The target was a putative quinol monooxygenase from Rhodobacterales.

Target sequence: MADPTVRIEGRLICRDRAQADRIAEFLVEHVRLTRAESACLSFEVTRDPADALVFVVSETFVDAAGFAAHKARMVGTVWAEISEGATRDYVVTGLAPADG

The site was mostly helical and drew on two stretches of the target, roughly Arg22 to Ser38 and Ala72 to Glu84. It mixed acidic residues (Glu25, Glu29, Glu81, Glu84) with hydrophobic ones (Phe26, Leu33, Val75, Val78, Ile82) and several arginines. The binder was an antibody Fv.

Starting design: VH: QVQLVQSGAEVKKPGSSVKVSCKASGGIFRFDTISWVRQAPGQGLEWMGRILPIIDSANYAQKFQGRVTITADKSTSTAYMELSSLRSEDTAVYYCAREDEEEDYYIRGLTYWGQGTLVTVSS VL: DIQMTQSPSSVSASVGDRVTITCRASQGIDDFLAWYQQTPGKAPKLLIYAASNLRSGVPSRFSGSGSGTDFTLTISSLQPEDFATYYCQQFYKRIYTFGPGTKVDIK

Predicted starting complex, target first:
């Protein structure tokens, strides 16, 4: 039996300190809302103590459909707006290549 | 509980400006998008613009671009809408409305509405 | 800005009737659509969000469906208190748009 779990590990790299500070302000709400998704198994985002522009990201979703639903839900949210322009340096595992 | 309380009715002359306030209580003001929506007598709802206070980001409907300014004061949990170069067609009830997230789920819609502010533009 | 249309512009119906209101967007908006009820002299009230989700406290006779460009609000059995104007609204991006409204009159 194959493990359907989708895992995301990486770094969210902010454009500047103002963006990082705004992300840090909202982060508690973003984590709470993401963890409330039924497909979310784990969701951790912490500011890198060595680099104030970087957040370390670790996420797990039950399957590809759950991860796709999470991405779709993000469109137009406060999170999407405040994180616009940040670089996502992520490695995603457990996802079919065509689905990305 | 979330409430939005707007400033009182105003009578204005053509060519002047009006600034309507919307004081929010309950929730976390800086995380909530505040929209301004107007309704002329006997007409439908017309969305004017919005602001997201945490990043002080405002967007406006094309019709109002250049005449409307929406601002927020996080320290008083108050949003403002200023409409300039008023015309008789701007006579309407002006609402503020809040796109708020519920405690455990994000609701996409204007969940909470102020009581409305009548602005009358007449010579 | 994304244009929204509604049909019909008005309808007269009897208590107990099924009423269907449609809303169309000028481009795809996924399920980023809300429905509002407004009675005269009052602020609008959110009924349905994300095209099909009933807001807490809204009677189950209201339902919504659709995605992309075509959306429907249904009142399964019209009640006297449902006399109102109904608006759809898209919020796909940062510029929102209301439909022109549909007035529901009780015969």
């Amino acid at each position: 039996m194959a493990d359907p779990t989708v895992r995301i590990e990486g770094r969210l790299i902010c454009r500047d300190r103002a963006q990082a500070d705004r992300i840090a302000e909202f982060l508690v709400e973003h984590v709470r809302l993401t963890r409330a998704e039924s497909a979310c198994l784990s969701f951790e985002v912490t500011r890198d103590p060595a680099d104030a522009l970087v957040f370390v990201v670790s996420e797990t979703f039950v399957d590809a459909a759950g991860f796709a639903a999470h991405k779709a839900r993000m469109v137009g949210t406060v999170w999407a707006e405040i994180s616009e322009g940040a670089t996502r340096d992520y490695v995603v595992t457990g996802l079919a290549p065509a689905d990305g | 509980q979330v409430q939005l309380v707007q400033s009182g009715a105003e009578v204005k002359k053509p060519g002047s400006s009006v600034k309507v306030s919307c004081k929010a209580s309950g929730g976390i003001f800086r995380f909530d998008t505040i929209s301004w929506v107007r309704q002329a007598p006997g007409q439908g709802l017309e969305w004017m613009g919005r602001i997201l206070p945490i990043i002080d980001s405002a967007n406006y409907a094309q019709k109002f671009q250049g005449r409307v300014t929406i601002t927020a004061d996080k320290s008083t949990s108050t949003a403002y809408m200023e409409l300039s170069s008023l015309r008789s067609e701007d006579t309407a009830v002006y609402y503020c409305a809040r796109e708020d997230e519920e405690e455990d789920y994000y609701i996409r819609g204007l969940t909470y509405w102020g009581q409305g502010t009548l602005v009358t533009v007449s010579s | 800005d994304i244009q929204m249309t509604q049909s019909p512009s008005s309808v007269s119906a009897s208590v107990g009737d099924r009423v269907t209101i449609t809303c169309r967007a000028s481009q795809g908006i996924d399920d980023f659509l809300a429905w509002y009820q407004q009675t005269p002299g009052k602020a609008p009230k959110l009924l349905i969000y994300a095209a099909s989700n009933l807001r807490s406290g809204v009677p189950s006779r209201f339902s919504g469906s659709g995605s992309g460009t075509d959306f429907t609000l249904t009142i399964s059995s019209l009640q006297p208190e449902d006399f109102a104007t109904y608006y759809c609204q898209q919020f796909y991006k940062r510029i929102y748009t209301f439909g022109p409204g549909t007035k529901v009159d009780i015969k």

Binder residues are marked HC (heavy chain) or LC (light chain) and numbered sequentially along each chain; unmarked residues belong to the target. All structures and binding outcomes were predicted by a computer model, and none was measured.

## Mutant 1: HC 102 and 104

The model suggested that changing HC glutamate 102 to serine and HC aspartate 104 to asparagine raised affinity above that of the starting design. Both acids, in CDR-H3, had only grazed Arg32 and Leu33. HC Ser102 made a backbone hydrogen bond to Arg32, while HC Asn104 stayed peripheral. Nearby, HC Tyr105 gained a hydrogen bond to His30, and HC Glu101 gained one to the Val78 backbone. Removing two charges may have helped this very acidic loop settle. The mutant became the current lead.

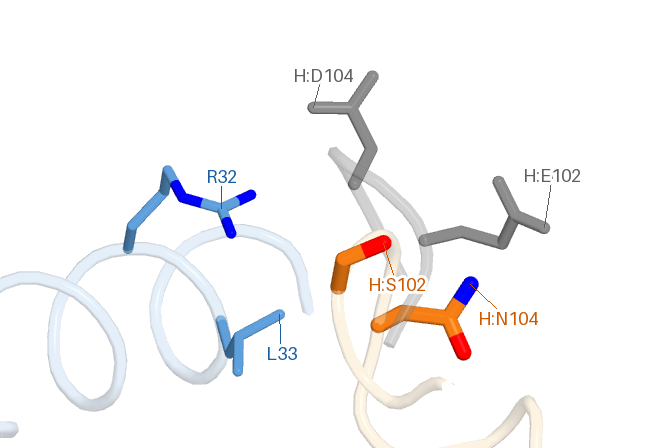
HC glutamate 102 to serine and HC aspartate 104 to asparagine beside Arg32 and Leu33, with old side chains gray, new ones orange and target residues blue. Only one of the repeated predictions is pictured each time, with dashes for its possible hydrogen bonds; a bond that most other predictions lack is treated as absent in the text.

## Mutant 2: HC 57 and 106, LC 93

With HC serine 57 to leucine, HC tyrosine 106 to glutamine and LC lysine 93 to tyrosine, the binder was predicted to track the current lead closely. HC Leu57 gave up a hydrogen bond to Glu81, but HC Gln106 formed one with the Arg73 backbone and LC Tyr93 another with Glu84. The pose shifted, and gains and losses apparently cancelled. The changes were not kept.

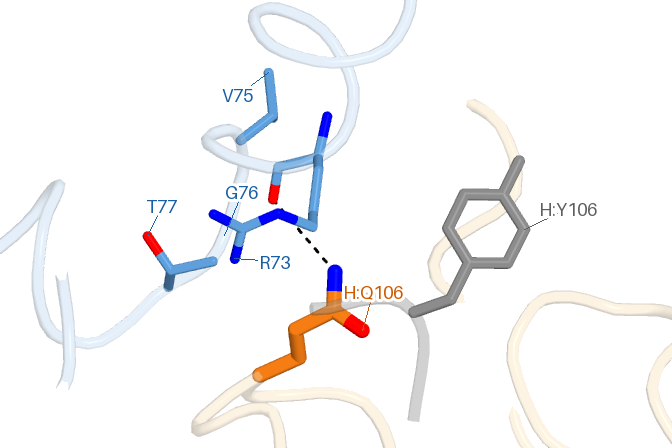
HC tyrosine 106 to glutamine near Arg73 and Thr77, with the old binder laid onto the new pose.

## Mutant 3: HC 105, 106 and 108

The binder bearing HC tyrosine 105 to glycine, HC tyrosine 106 to glutamine and HC arginine 108 to methionine was modelled as engaging far less tightly than the current lead. HC Tyr105 had bridged both stretches of the site, touching His30, Leu33, Arg73, Met74 and Thr77. Glycine left that space empty, probably the main cost, although HC Met108 also lost a hydrogen bond to the Val75 backbone.

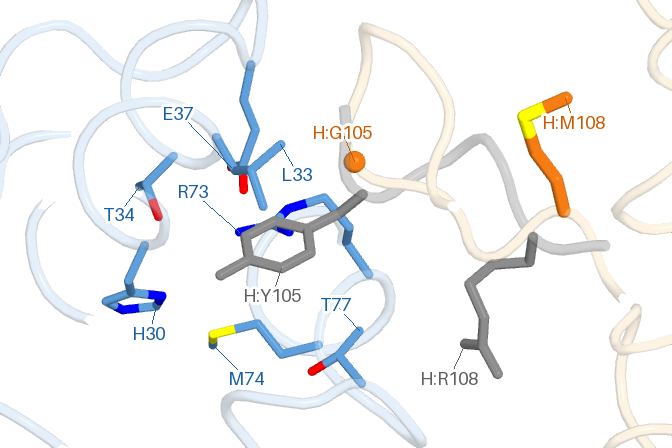
HC tyrosine 105 to glycine and HC arginine 108 to methionine, with His30, Leu33, Arg73, Met74 and Thr77.

## Mutant 4: HC 52, LC 32

The predicted effect of HC leucine 52 to alanine and LC phenylalanine 32 to methionine on binding was negative. HC Leu52 had rested against Val78 and Glu81, whereas alanine hardly reached Glu81. LC Met32 kept the ring's contact with Val75 but not with Arg73. Thinner packing at both places likely explained the loss.

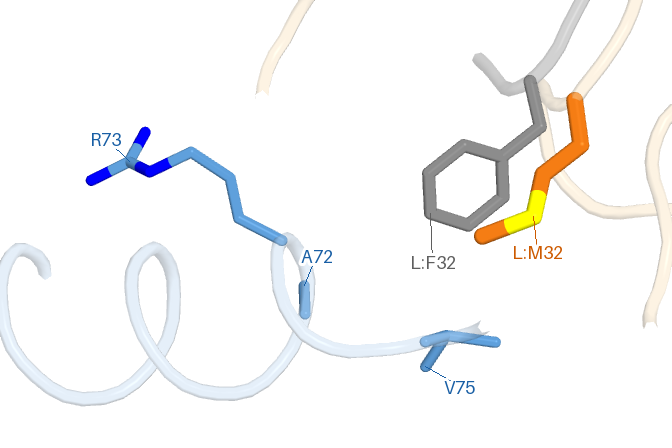
LC phenylalanine 32 to methionine beside Ala72, Arg73 and Val75.

## Mutant 5: HC 102, LC 94

Changing HC serine 102 to glycine and LC arginine 94 to glutamine left computed affinity far lower than before. LC Arg94 had formed salt bridges with Glu81 and Glu84; neutral glutamine still lay against Glu81 but could replace neither. HC Gly102 also lost the backbone bond to Arg32, so charge may not have been the only cause.

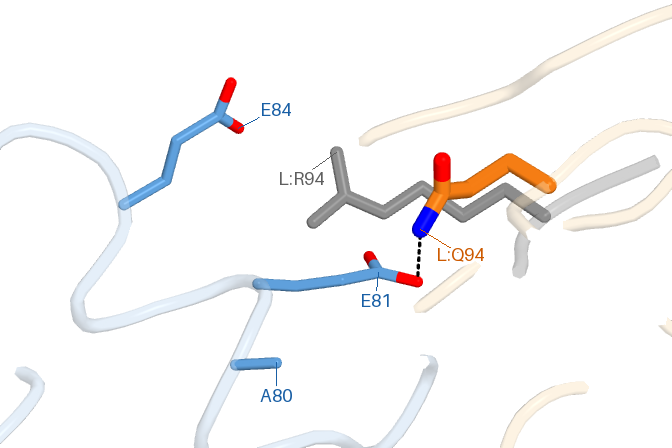
LC arginine 94 to glutamine beside Ala80, Glu81 and Glu84.

## Mutant 6: HC 59, LC 94

With HC asparagine 59 to arginine and LC arginine 94 to asparagine included, the binder was expected to underperform the current lead. The short, neutral LC Asn94 lost both salt bridges, and HC Arg59 only brushed Glu81 and Glu84. A positive charge nearby seemed a poor substitute for one placed to pair with these acids.

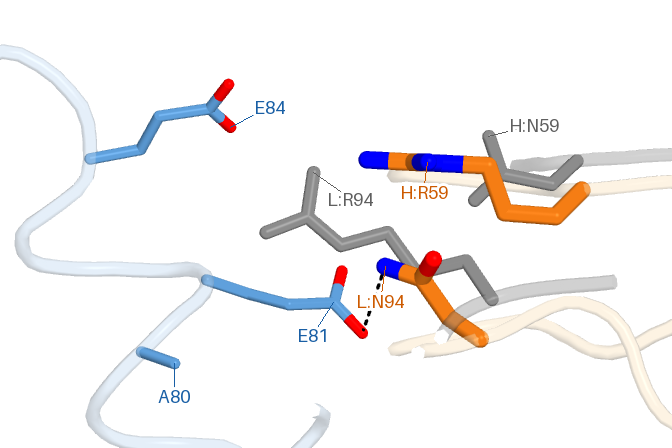
LC arginine 94 to asparagine and HC asparagine 59 to arginine near Glu81 and Glu84.

## Mutant 7: HC 50 and 102

The mutant carrying HC arginine 50 to proline and HC serine 102 to glycine was predicted to hold the target far less tightly than the current lead. The old residues had supplied a salt bridge to Glu81 and a backbone bond to Arg32. The model could not place this binder reliably, so its contacts were unknown. Proline removed a charge and may also have distorted the strand leading into CDR-H2.

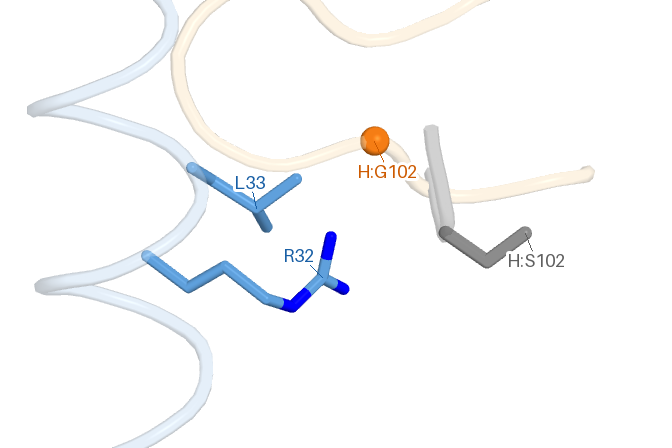
HC serine 102 to glycine near Arg32 and Leu33, with the mutant laid onto the earlier design's pose.

## Mutant 8: HC 31 and 57, LC 32

Together, HC phenylalanine 31 to tyrosine, HC serine 57 to alanine and LC phenylalanine 32 to valine had a negative effect on modelled binding. HC Tyr31 stayed against Phe26 and Glu29 and added a hydrogen bond to the Glu25 backbone. That apparently did not offset the smaller LC Val32 losing Arg73 and Val75, and HC Ala57 losing the bond to Glu81.

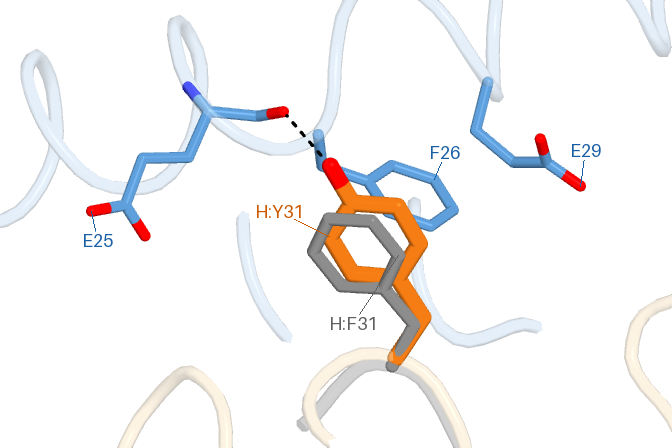
HC phenylalanine 31 to tyrosine beside Glu25, Phe26 and Glu29.

## Mutant 9: HC 54, 57 and 102

The model suggested that HC isoleucine 54 to tyrosine, HC serine 57 to aspartate and HC serine 102 to arginine lowered affinity sharply. The old residues had contacted Glu25, Glu81 and Arg32, respectively, and no dependable pose emerged for the mutant. Repulsion was a plausible cause, since an acid was introduced near Glu81 and an arginine near Arg32.

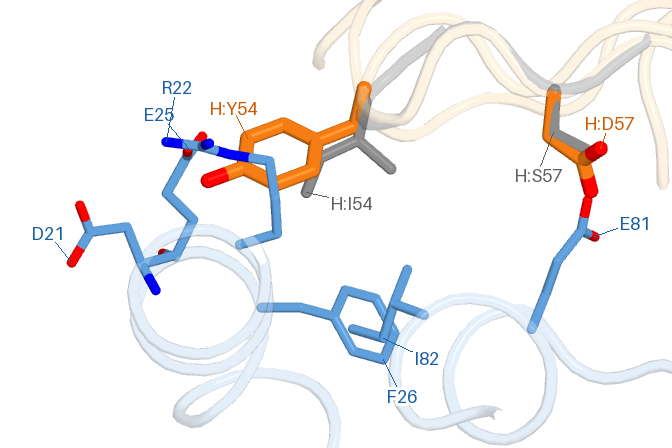
HC isoleucine 54 to tyrosine and HC serine 57 to aspartate near Arg22, Glu25 and Glu81, overlaid on the earlier design's pose.

## Mutant 10: HC 106, LC 93 and 94

With HC tyrosine 106 to threonine, LC lysine 93 to asparagine and LC arginine 94 to glutamine, predicted binding fell far short of the current lead. The changes removed a ring that had lain against Arg73 and two positive charges from CDR-L3, including the partner of Glu81 and Glu84. The new pose was too uncertain to interpret, but the result resembled earlier losses of LC Arg94.

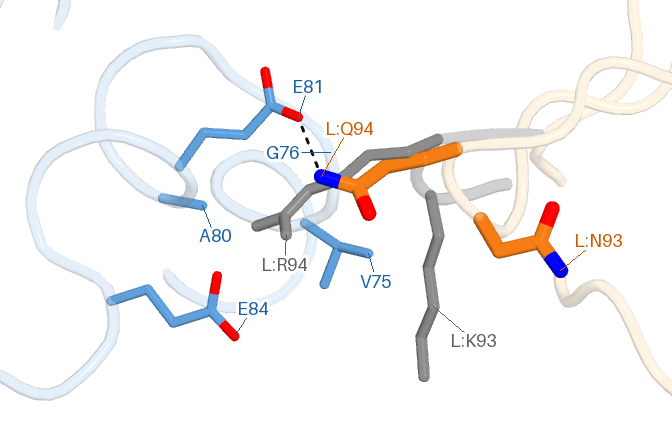
LC arginine 94 to glutamine and LC lysine 93 to asparagine, with Val75, Gly76, Glu81 and Glu84.

## Mutant 11: HC 32 and 33

The binder bearing HC aspartate 32 to tyrosine and HC threonine 33 to valine was predicted to engage more tightly than the current lead. Neither CDR-H1 position had made a lasting contact. HC Tyr32 now hydrogen-bonded to Glu29 and HC Val33 lightly touched Val78, although HC Arg108 lost its bond to Val75. Replacing an acid with a longer hydrogen-bond donor probably suited this acidic patch. Both changes were carried forward.

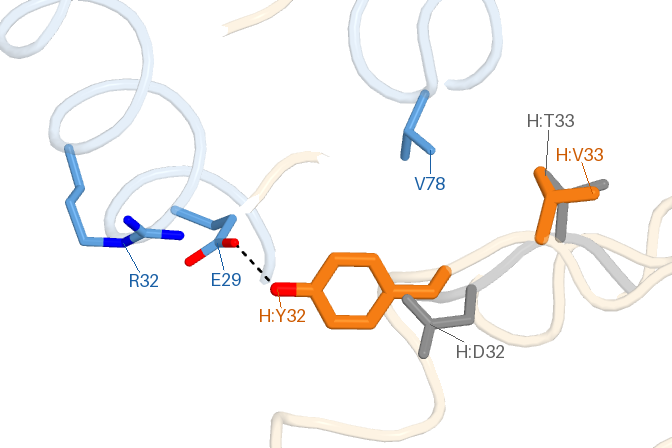
HC aspartate 32 to tyrosine and HC threonine 33 to valine beside target Glu29, Arg32 and Val78.

## Mutant 12: HC 104, LC 94

The computed effect of HC asparagine 104 to tyrosine and LC arginine 94 to asparagine on binding was strongly negative. Neither new side chain held onto the target, and the salt bridges to Glu81 and Glu84 disappeared. HC Ser102 also let go of Arg32, and HC Tyr105 of His30, suggesting that the bulky new neighbour disturbed CDR-H3.

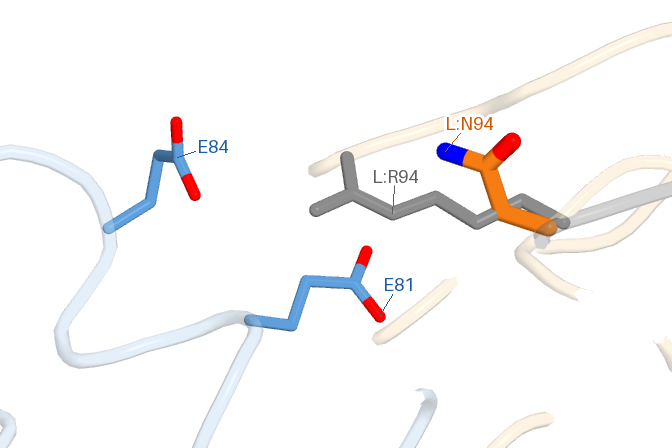
LC arginine 94 to asparagine, with Glu81 and Glu84.

## Mutant 13: HC 52 and 54

According to the model, HC leucine 52 to tyrosine and HC isoleucine 54 to leucine left affinity much lower than before. HC Leu52 had fitted against Val78 and Glu81, and HC Ile54 against Arg22. Tyrosine may have been too large for that space, but there was no trustworthy pose to confirm it.

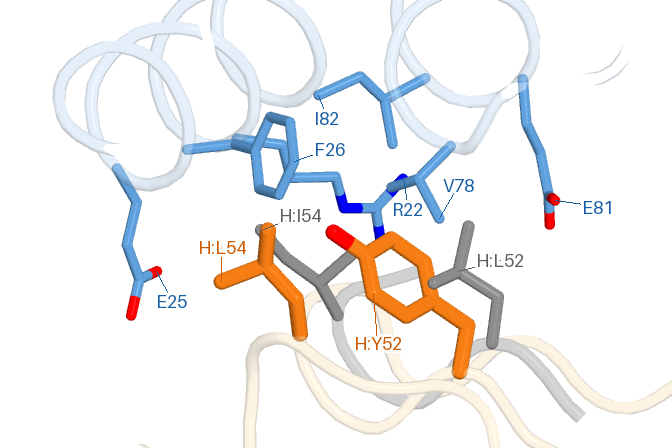
HC leucine 52 to tyrosine and HC isoleucine 54 to leucine, with Arg22, Val78, Glu81 and Ile82.

## Mutant 14: HC 57, 106 and 107

With HC serine 57 to threonine, HC tyrosine 106 to glutamine and HC isoleucine 107 to proline, the binder was expected to outbind the current lead. HC Pro107 settled against Gly76 and Thr77, where isoleucine had made no stable contact, and HC Gln106 stayed on Arg73. HC Asn104 gained hydrogen bonds with Ser38 and Arg73, and HC Tyr105 reached Thr34. Losses included the bonds from HC 57 to Glu81 and from HC Ser102 to Arg32. Proline restricts the backbone and may have held CDR-H3 in a better-fitting shape. All three changes joined the current lead.

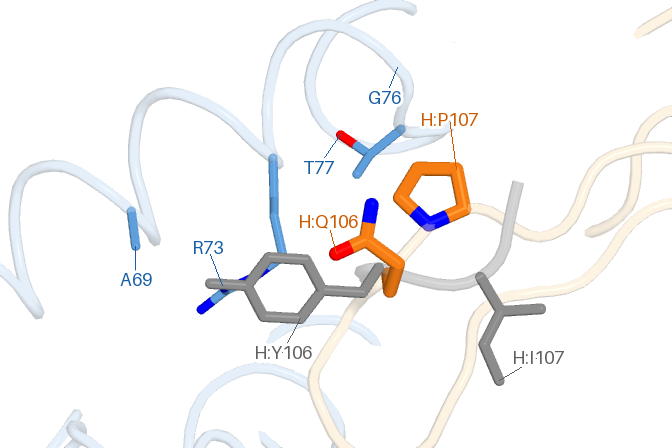
HC tyrosine 106 to glutamine and HC isoleucine 107 to proline beside Arg73, Gly76 and Thr77.

## Mutant 15: HC 106 and 107

The mutant with HC glutamine 106 to leucine and HC proline 107 to isoleucine was modelled as binding less tightly than the current lead. HC Leu106 still lay against Arg73, but the restored isoleucine lost Gly76 and Thr77, and HC Asn104 lost its bond to Ser38. This supported a shaping role for proline without isolating it.

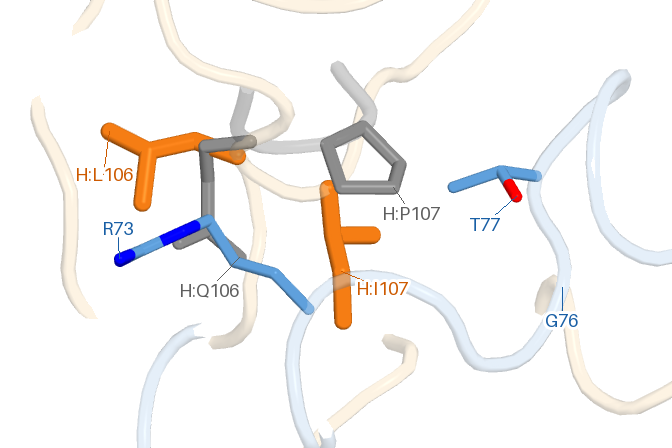
HC proline 107 to isoleucine and HC glutamine 106 to leucine, with Arg73, Gly76 and Thr77.

## Mutant 16: HC 59 and 107

Changing HC asparagine 59 to tyrosine and HC proline 107 to valine had a large negative effect on predicted binding. HC Tyr59 gained a hydrogen bond to Glu81, but HC Arg50 lost its salt bridge there, perhaps through competition. HC Val107 made no lasting contact, and HC Asn104 lost both its hydrogen bonds, again suggesting that the loop relied on proline.

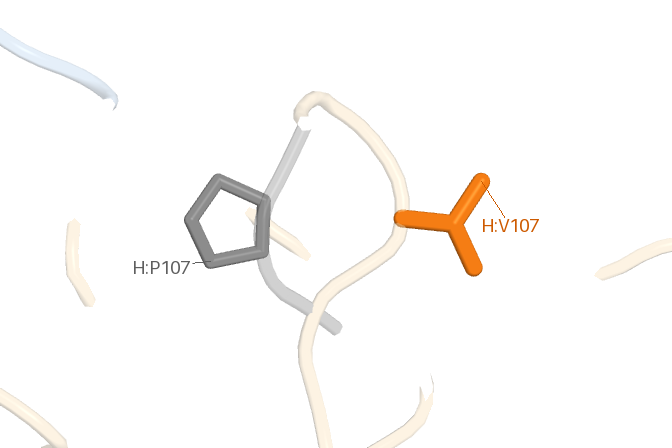
HC proline 107 to valine, with the old binder laid onto the new pose and no target residue close enough to draw.

## Mutant 17: HC 105, LC 32

The model suggested that HC tyrosine 105 to valine and LC phenylalanine 32 to isoleucine reduced affinity. HC Val105 only skimmed Arg73, giving up the hydrogen bond to His30 and the broad packing around it. LC Ile32 scarcely reached Val75, where phenylalanine had covered both Val75 and Gly76. Branched aliphatic side chains seemed to lack the reach of the rings.

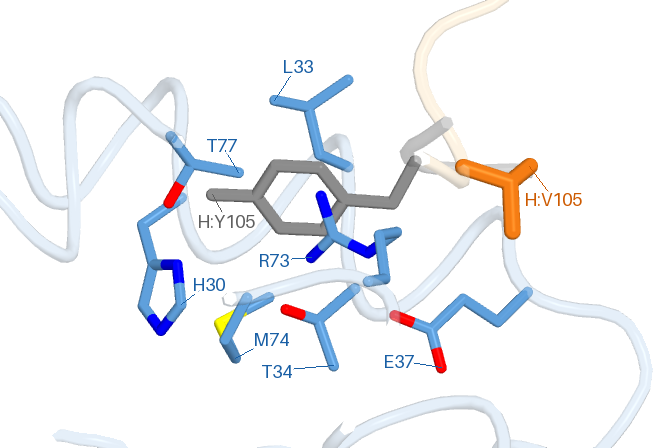
HC tyrosine 105 to valine among His30, Leu33, Thr34, Glu37, Arg73, Met74 and Thr77.

## Mutant 18: HC 33 and 52

With HC valine 33 to leucine and HC leucine 52 to valine, the binder was predicted to underperform the current lead. HC Leu33 took over the contact with Val78, while the shorter HC Val52 kept only Glu81. The exchange may have nudged neighbouring loops, since HC Ile54 left Arg22 and HC Asn104 lost both hydrogen bonds, despite new LC packing against Val75.

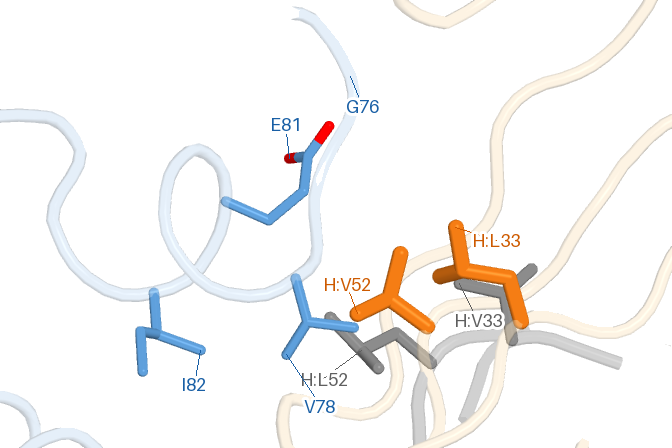
HC leucine 52 to valine and HC valine 33 to leucine, with Gly76, Val78, Glu81 and Ile82.

## The resulting design

Mutant 14 was the best overall, with predicted binding far better than that of the starting design. It carried HC Tyr32, HC Val33, HC Thr57, HC Ser102, HC Asn104, HC Gln106 and HC Pro107, with the LC unchanged.

Final design: VH: QVQLVQSGAEVKKPGSSVKVSCKASGGIFRFYVISWVRQAPGQGLEWMGRILPIIDTANYAQKFQGRVTITADKSTSTAYMELSSLRSEDTAVYYCAREDESENYQPRGLTYWGQGTLVTVSS VL: DIQMTQSPSSVSASVGDRVTITCRASQGIDDFLAWYQQTPGKAPKLLIYAASNLRSGVPSRFSGSGSGTDFTLTISSLQPEDFATYYCQQFYKRIYTFGPGTKVDIK

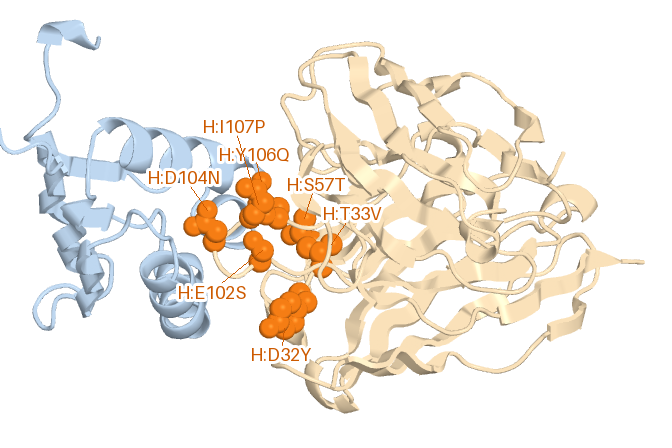
The whole final complex, with the target pale blue, the binder pale orange and side chains that differ from the start as orange spheres.

## What the predictions favored

Every mutant combined changes, so preferences at single positions were inferred. The predictions favored arginines paired directly with the target's acids: LC Arg94 with Glu84 and against Glu81, and HC Arg50 with Glu81. Every mutant that replaced either fared worse. HC Arg30 paired with Glu25 but was never varied.

Aromatic rings carried much of the packing, with HC Tyr105 spanning the site at His30, HC Phe31 against Phe26, and LC Phe32 over Val75. A medium-sized aliphatic side chain suited HC 52, where mutants with either smaller or larger residues than leucine lost ground. Beside it, HC Ile54 and HC Ile55 together covered Arg22 and Ile82. Gains came with a less acidic CDR-H3, a hydrogen-bond donor at HC 32 facing Glu29, and proline at HC 107 against Gly76 and Thr77. The ring at HC 106 and the hydrogen bond from HC 57 appeared dispensable.

The predictions argued against neutralizing the paired arginines, introducing like charges near Glu81 or Arg32, shrinking the rings at HC 105 or LC 32, and giving up HC Pro107. An extra hydrogen bond did not rescue mutants that sacrificed these anchors.